User: The target is the peptidyl-prolyl isomerase FKBP53 from Arabidopsis thaliana: SQVRTYPNGLIVEELSMGKPNGKRADPGKTVSVRYIGKLQKNGKIFDSNIGKSPFKFRLGIGSVIKGWDVGVNGMRVGDKRKLTIPPSMGYGVKGAGGQIPPNSWLTFDVELINVQLEHHHHHH

The starting binder is a nanobody: QVQLQESGGGLVQAGGSLRLSCAASGSISDSDVVGWYRQAPGKQREFVAISYEGSTLDAGSVKGRFTISRDNAKNTVYLQMNSLEPEDTAVYYCNVYRGGEDYWGQGTQVTVSA

Backbone model:
């Protein structure tokens, strides 16, 4: 599988490929994902939406941690990636929600479920 | 395709325990996400617990009382439920997530009387 490593420690690994002509996750588009997040240090799961509705977000606008905005970019529907996310692209020195300590490296298995086609109006 | 069948539900008094089992029709491995979900009358299905690659996540509402486990050699997933409360009354569903697909059992009823 293809692995991309960034200087700051972000690692993006292609785990499996969906359909070759599937809709592509590009900045500005609303995407839907299923995911499992773990602390890299001990493998403990801190969050997942498996068995629930996919999580929707607008890609590339900072609505999610930076590691996701970079790591989901370019996925096609059905693709599965593993993201290894340094604290600087995750929750930093503060951590989050009692489940993510300060300065945590995270891993996510992320599957792209859908990409919404661009609305013909840019604002509502 | 994976077929799942839950068992072990029933009527129990508050404070009691039950162990649910879920038999899978084919092999399951640590790369599969396995889980338990429940649906009370008139409510949406809610997350209870999952197990994946040697780790687990439990819903806050069942923290410390329910334990998911799995025996891949027997193709079986378990939910040990202790200190049961009337609010735990629901149909409990087993789930396997594999290759982008959810597989669900038919459910088993758990009823906790005051």
């Amino acid at each position: 599988s293809q692995v991309r490593t960034y200087p700051n420690g972000l690692i993006v690994e292609e785990l499996s490929m969906g359909k070759p002509n599937g809709k592509r996750a590009d900045p500005g588009k609303t995407v839907s994902v299923r995911y499992i997040g773990k602390l890299q240090k001990n493998g403990k799961i801190f969050d997942s939406n498996i068995g629930k509705s996919p999580f929707k977000f607008r890609l590339g606008i900072g609505s999610v941690i930076k590691g996701w905005d970079v790591g989901v970019n370019g996925m096609r529907v059905g693709d599965k990636r593993k993201l290894t996310i340094p604290p600087s692209m995750g929750y930093g020195v503060k951590g989050a929600g009692g489940q993510i300590p300060p300065n945590s490296w995270l891993t996510f298995d992320v599957e792209l479920i859908n990409v919404q086609l661009e609305h013909h109006h840019h604002h509502h | 395709q994976v077929q799942l069948q839950e068992s072990g539900g029933g009527l129990v008094q508050a404070g009691g325990s039950l162990r649910l089992s879920c038999a899978a029709s084919g092999s399951i491995s640590d790369s599969d996400v396995v889980g338990w979900y429940r649906q009370a009358p008139g409510k949406q299905r809610e997350f209870v617990a999952i197990s994946y690659e040697g780790s687990t996540l439990d819903a806050g509402s069942v923290k410390g009382r329910f334990t998911i486990s799995r025996d891949n050699a027997k193709n079986t997933v378990y939910l040990q439920m202790n200190s049961l409360e009337p609010e735990d009354t629901a149909v409990y569903y087993c789930n396997v997530y594999r290759g982008g697909e959810d597989y669900w059992g038919q459910g088993t009823q758990v009823t906790v009387s005051a």

Where do they meet?

Expert: The nanobody sits across several strands and nearby loops. The target offers hydrophobic side chains at Ile36, Ile45 and Ile50, among the charged Arg34, Lys38, Asp109 and Glu111. The binder's CDR1 touches target Ile36 and Ile50, CDR2 meets Lys38, Asp109 and the stretch around Ile45, and CDR3 reaches Arg34 and Glu111. Framework residues lie against the target loop from Ile50 to Lys52.

Numbering runs sequentially along each chain, with no antibody scheme. All structures and effects on binding here are computed, so they are plausible estimates rather than measurements.

User: With that as the working design, what happens on changing binder Ser55 to Arg and Leu57 to Asp?

Expert: This mutant is predicted to bind far worse. In the working design, Ser55 hydrogen-bonds to the backbone of target Gly43 and Ile45 and rests against Ile45, while Leu57 covers target Ile45, Phe46 and Asp47. The mutant has no reliable pose. Two charges may suit this partly hydrophobic patch poorly, but neither edit can be blamed alone.

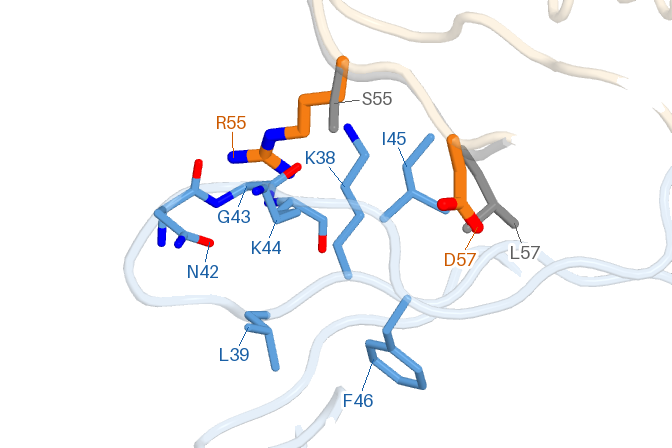
Ser55 to Arg and Leu57 to Asp, overlaid on the earlier pose, with old side chains gray, new ones orange and target residues, including Gly43, Ile45 and Phe46, blue. Here and below, any dashes link polar atoms that lie close in one sampled model; only those that persist from model to model count as bonds in the text.

User: What about binder Glu53 to Gln?

Expert: The edit is predicted to be neutral. A salt bridge to target Lys38 becomes a hydrogen bond to the same lysine, suggesting that an uncharged polar partner suffices. The working design keeps Glu53.

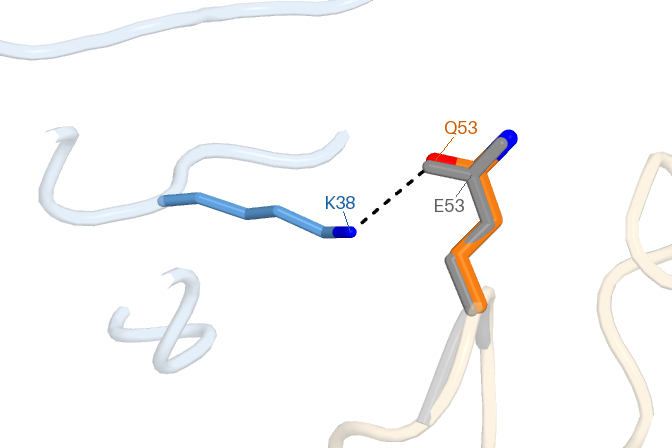
Glu53 to Gln beside target Lys38.

User: And the binder's Ile50 to Leu?

Expert: This mutant is superior by the score and becomes the working design. Both side chains at this CDR2 position only graze target Ile45 and Ser48, so the contacts do not explain the gain.

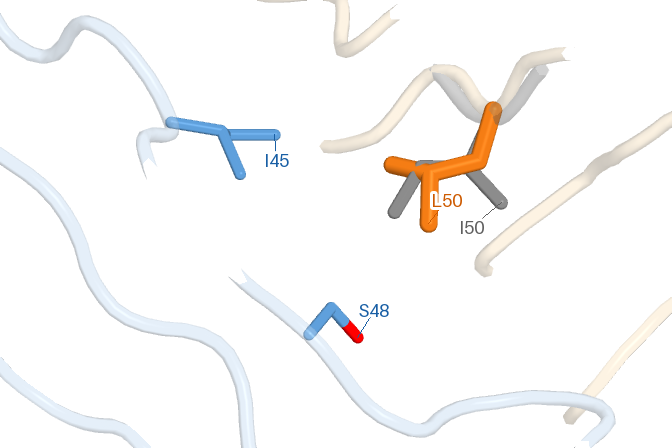
Binder Ile50 to Leu near target Ile45 and Ser48.

User: How does binder Ser55 to Asp fare?

Expert: It is expected to reduce affinity sharply. Serine's hydroxyl can both donate and accept hydrogen bonds along the target backbone at Gly43 and Ile45, and the mutant cannot be placed with confidence. Aspartate may hold a negative charge too close to the backbone carbonyls, with no hydrogen to offer them.

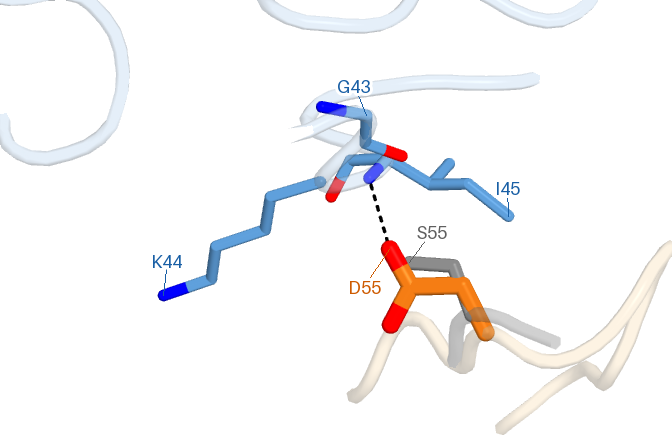
Ser55 to Asp with target Gly43, Lys44 and Ile45.

User: What does binder Leu50 to Tyr do?

Expert: It is predicted to be strongly deleterious. Leucine lightly touches target Ile45 and Ser48, whereas tyrosine yields no dependable pose. A large, rigid ring may not fit here, even though leucine makes little contact.

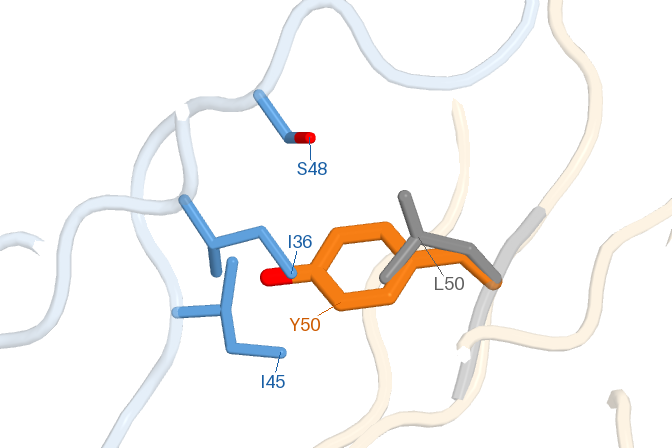
Leu50 to Tyr, overlaid on the earlier pose, near target Ile36, Ile45 and Ser48.

User: In CDR3, what about Gly99 to Trp?

Expert: This edit is expected to enhance affinity, and it joins Leu50 in the working design. Glycine scarcely reaches target Glu111. Tryptophan lies against target Tyr35, Ile36, Ile50, Lys80, Asp109 and Glu111. Its broad indole probably fills unused space, covering hydrophobic groups and the carbon stems of charged side chains.

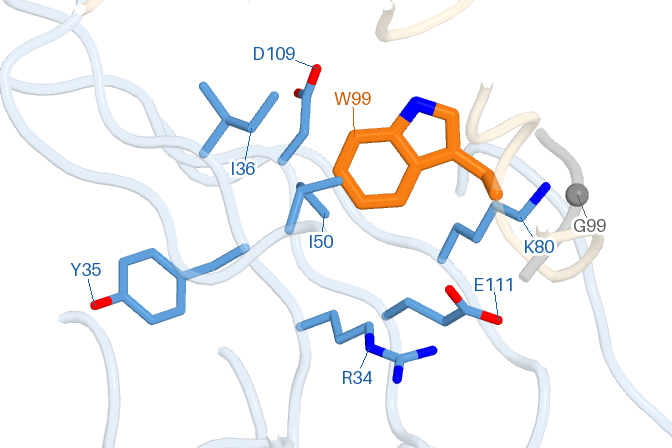
Gly99 to Trp among target residues including Tyr35, Ile36, Ile50, Lys80 and Glu111.

User: And binder Ser55 to Gly?

Expert: By the score, the mutant is far inferior to the new working design, and its pose is uncertain. Glycine has no side chain to bond with the target backbone or rest on target Ile45, and its flexibility may also loosen CDR2.

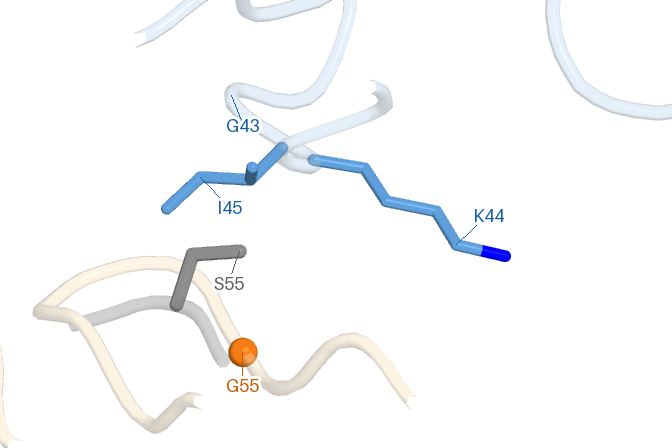
Ser55 to Gly beside target Gly43, Lys44 and Ile45.

User: Suppose the binder takes Tyr97 to Trp and Gly100 to Gln together?

Expert: The pair is predicted to bind much worse. Trp97 retains tyrosine's contact with target Ile50 and a hydrogen bond to Glu111, but no longer leans on Arg34. Gly100's backbone bond to target Glu111 gives way to a bond from Gln100 to the backbone of target Met17. Binder Trp99 also loses target Ile50. CDR3 seems to shift, though either edit could be responsible.

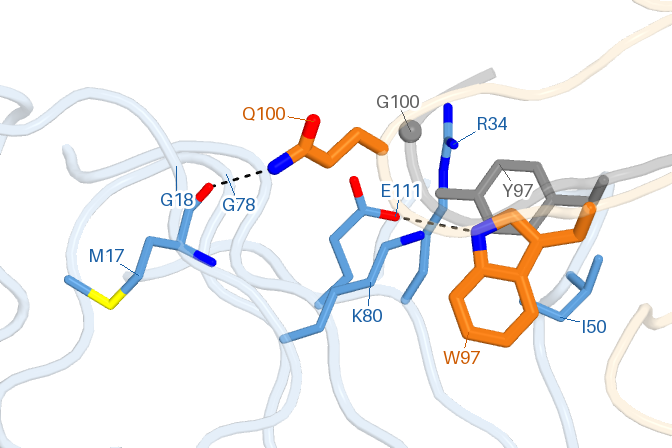
Tyr97 to Trp and Gly100 to Gln with target Met17, Arg34, Ile50 and Glu111.

User: What about binder Leu50 to Gln with Ser55 to Trp?

Expert: Together they are expected to reduce affinity greatly. Leu50 brushes target Ile45, Ser48 and Ile50, and Ser55 bonds to the target backbone, but no trustworthy pose emerges for their replacements. Added polarity at 50, added bulk at 55, or both could be the cause.

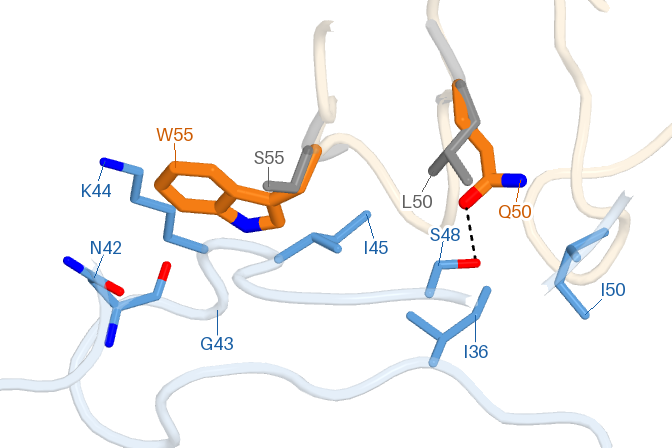
Leu50 to Gln and Ser55 to Trp near target Gly43, Ile45, Ser48 and Ile50.

User: And Glu101 to Asp with Asp102 to Gly, in CDR3?

Expert: This pair is predicted to be beneficial, and both edits enter the working design. Position 101 has no steady target contact before or after. Asp102, which forms a salt bridge with target Arg34 in the starting design, only skims it by this stage, and Gly102 has no stable partner. The contacts leave the gain unexplained, and neither edit can take the credit alone.

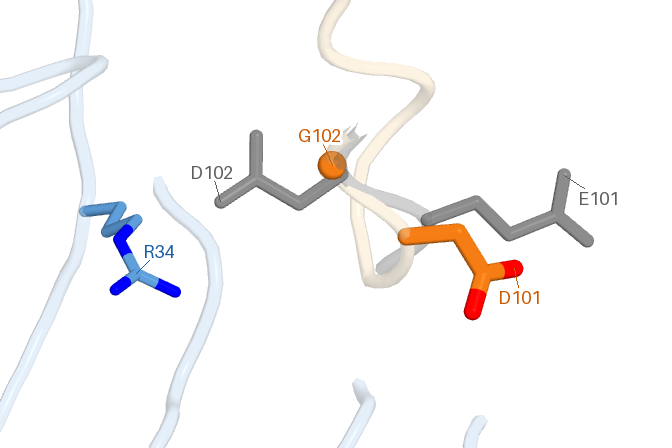
Glu101 to Asp and Asp102 to Gly with target Arg34.

User: What comes of binder Thr56 to Ile?

Expert: The mutant is about level by the score, so Thr56 stays. Either residue just grazes target Ile45. Binder Ser55 loses its hydrogen bond to that residue's backbone, which suggests this particular bond is dispensable.

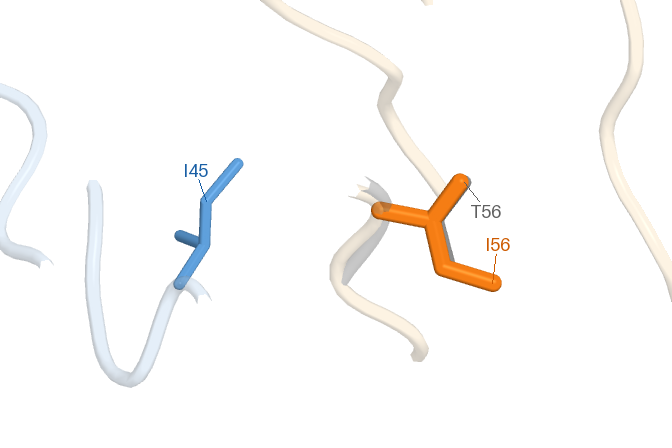
Thr56 to Ile beside target Ile45.

User: How about binder Trp99 to Arg?

Expert: Arginine is predicted to bind worse. It trades tryptophan's broad packing for hydrogen bonds to target Ser16 and the backbone of Gly78. Nearby, binder Arg98 gains a backbone bond to target Lys80, while Gly100 and Asp101 engage target Arg34, and binder Glu53 escapes the like charge of target Asp109. However, binder Leu57 comes off target Phe46, and Tyr97 stops packing against target Arg34. The polar gains apparently do not repay the lost packing.

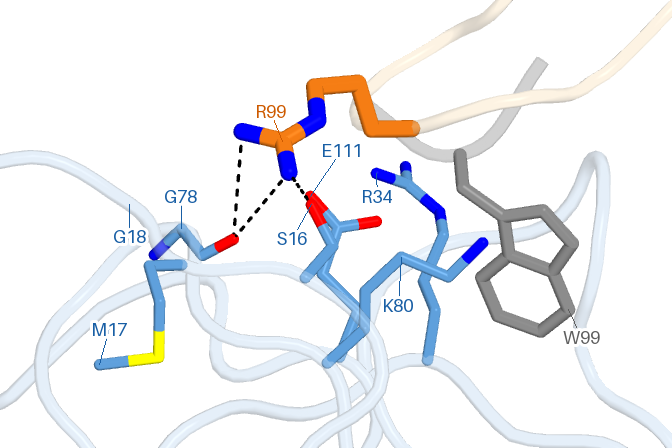
Trp99 to Arg with target Ser16, Arg34, Gly78, Lys80 and Glu111.

User: And binder Leu57 to Asn?

Expert: The edit is predicted to be deleterious. Leucine spans target Ile45, Phe46 and Asp47. Asparagine keeps only Ile45, adding a hydrogen bond to its backbone while binder Ser55 loses its own. Since the two side chains are similar in size, leucine's nonpolar surface is probably what counts.

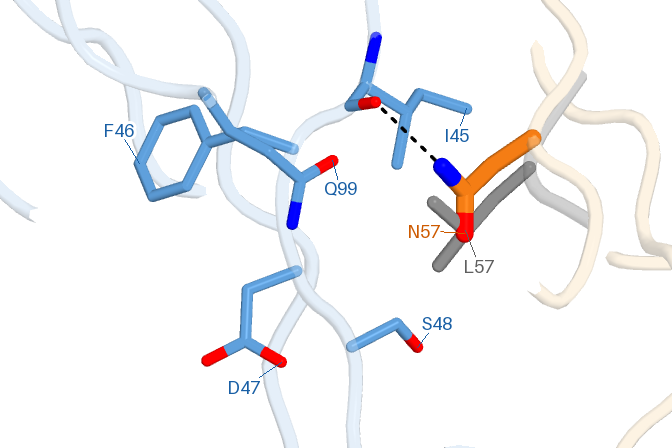
Leu57 to Asn near target Ile45, Phe46, Asp47 and Ser48.

User: What happens with binder Leu50 to Phe?

Expert: It is far inferior by the score. The ring presses on target Ile36, Ile45 and Ser48, making firmer contact than leucine does. Elsewhere, though, binder Ser55 loses its bond to target Ile45, Leu57 leaves target Phe46, and Trp104 leaves target Gly51. The ring may act as a wedge, which would also fit the tyrosine result.

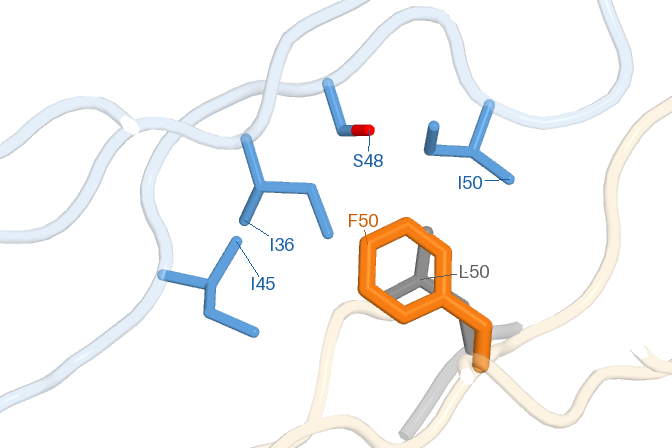
Leu50 to Phe among target Ile36, Ile45, Ser48 and Ile50.

User: What about binder Tyr97 to Leu plus Trp99 to Phe?

Expert: Much worse binding is predicted. In the working design, Tyr97 hydrogen-bonds to target Arg34 and Glu111 and lies against Arg34 and Ile50, with Trp99 covering the adjoining patch. The mutant has no convincing placement. Leucine lacks the hydroxyl and phenylalanine has a smaller face than tryptophan, but their effects cannot be separated.

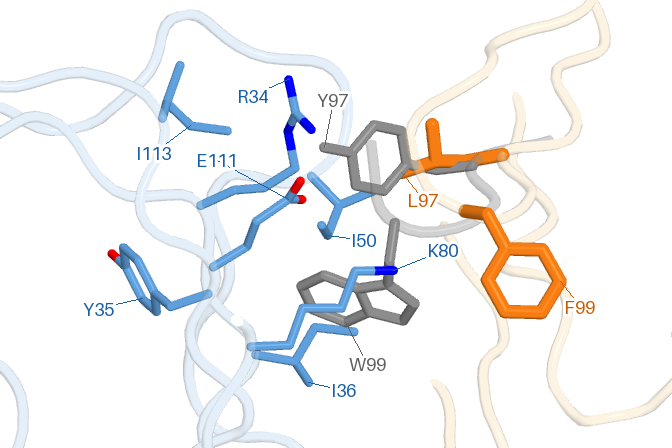
Tyr97 to Leu and Trp99 to Phe with target Arg34, Ile36, Ile50 and Glu111.

User: And binder Ser55 to Glu?

Expert: Affinity is expected to stay about the same, and Ser55 remains. Glutamate gives up serine's backbone hydrogen bonds but rests against target Gly43 and Ile45. So neither those bonds nor a small, uncharged residue appears essential. Its longer chain may supply packing that glycine cannot, while carrying the charge farther out than aspartate does.

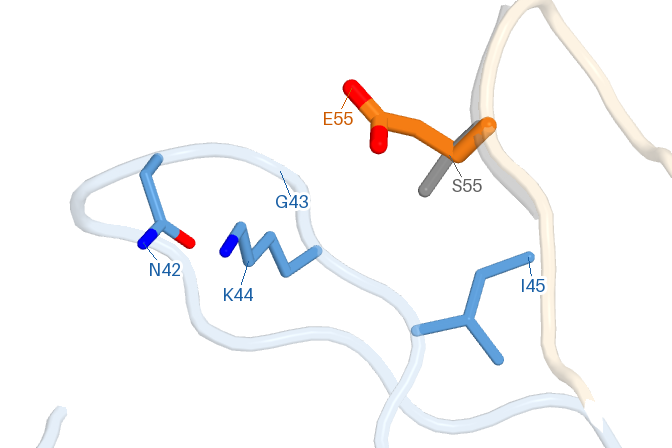
Ser55 to Glu alongside target Asn42, Gly43, Lys44 and Ile45.

User: What does binder Thr56 to Val change?

Expert: It is predicted to be neutral and is not carried forward. Valine swaps a hydroxyl for a methyl and keeps the same faint touch on target Ile45. As with isoleucine, the position seems to contribute little.

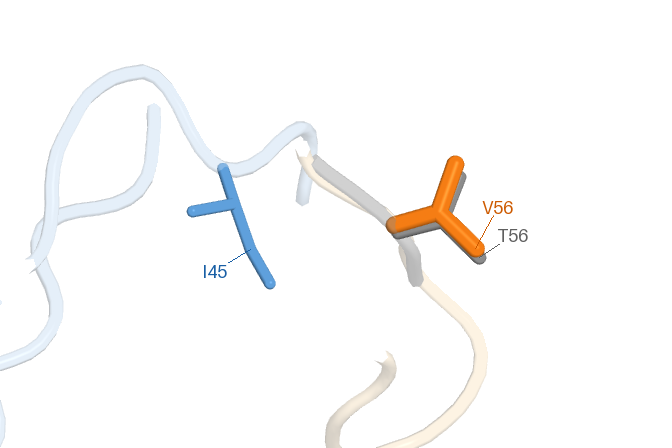
Thr56 to Val beside target Ile45.

User: How does binder Trp99 to His fare?

Expert: It is expected to reduce affinity substantially. Of the whole patch under tryptophan, histidine only brushes target Glu111. The surrounding changes match the arginine mutant, with new CDR3 polar contacts to target Lys80 and Arg34 and lost packing against Phe46 and Arg34. A small, polar ring apparently cannot stand in for the indole.

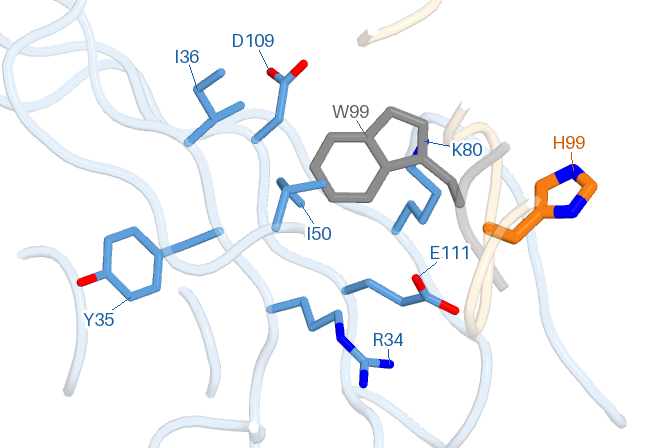
Trp99 to His with target Tyr35, Ile36, Ile50, Lys80 and Glu111.

User: Which design is best overall?

Expert: It carries Ile50 to Leu, Gly99 to Trp, Glu101 to Asp and Asp102 to Gly. It is predicted to bind far better than the starting nanobody, with a confidently modelled interface.

Its sequence is: QVQLQESGGGLVQAGGSLRLSCAASGSISDSDVVGWYRQAPGKQREFVALSYEGSTLDAGSVKGRFTISRDNAKNTVYLQMNSLEPEDTAVYYCNVYRWGDGYWGQGTQVTVSA

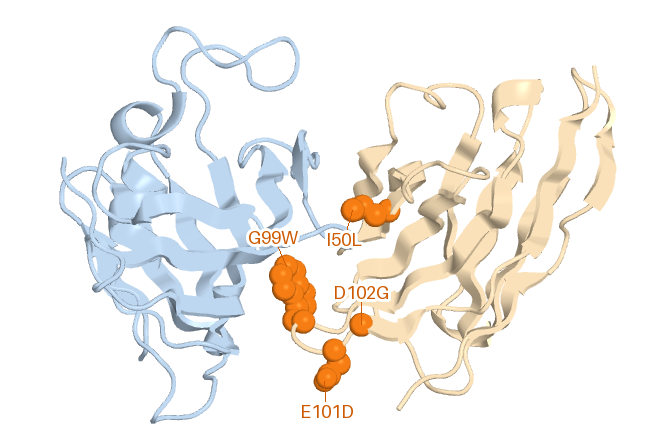
The final complex, with the target pale blue, the binder pale orange and side chains that differ from the start as orange spheres.

User: So what does this target want from a binder?

Expert: The predictions favor broad aromatic packing from CDR3, with Trp99 over the patch around target Ile36 and Ile50, and Tyr97 bonding to target Arg34 and Glu111. They also favor Asp101 with Gly102, for unclear reasons. In CDR2 they prefer a hydrophobic leucine at 57, leucine at 50, and serine or glutamate at 55 against the target loop. Position 53 accepts glutamate or glutamine opposite target Lys38, and 56 tolerates threonine, valine or isoleucine. Binder Val33, Tyr37, Phe47, Tyr52 and Trp104 complete the modelled interface, though no mutant tests them.

The predictions disfavor aromatic rings at binder position 50, glycine or aspartate at 55, asparagine at 57, and arginine or histidine at 99. Here, new contacts tend not to help when they cost existing packing.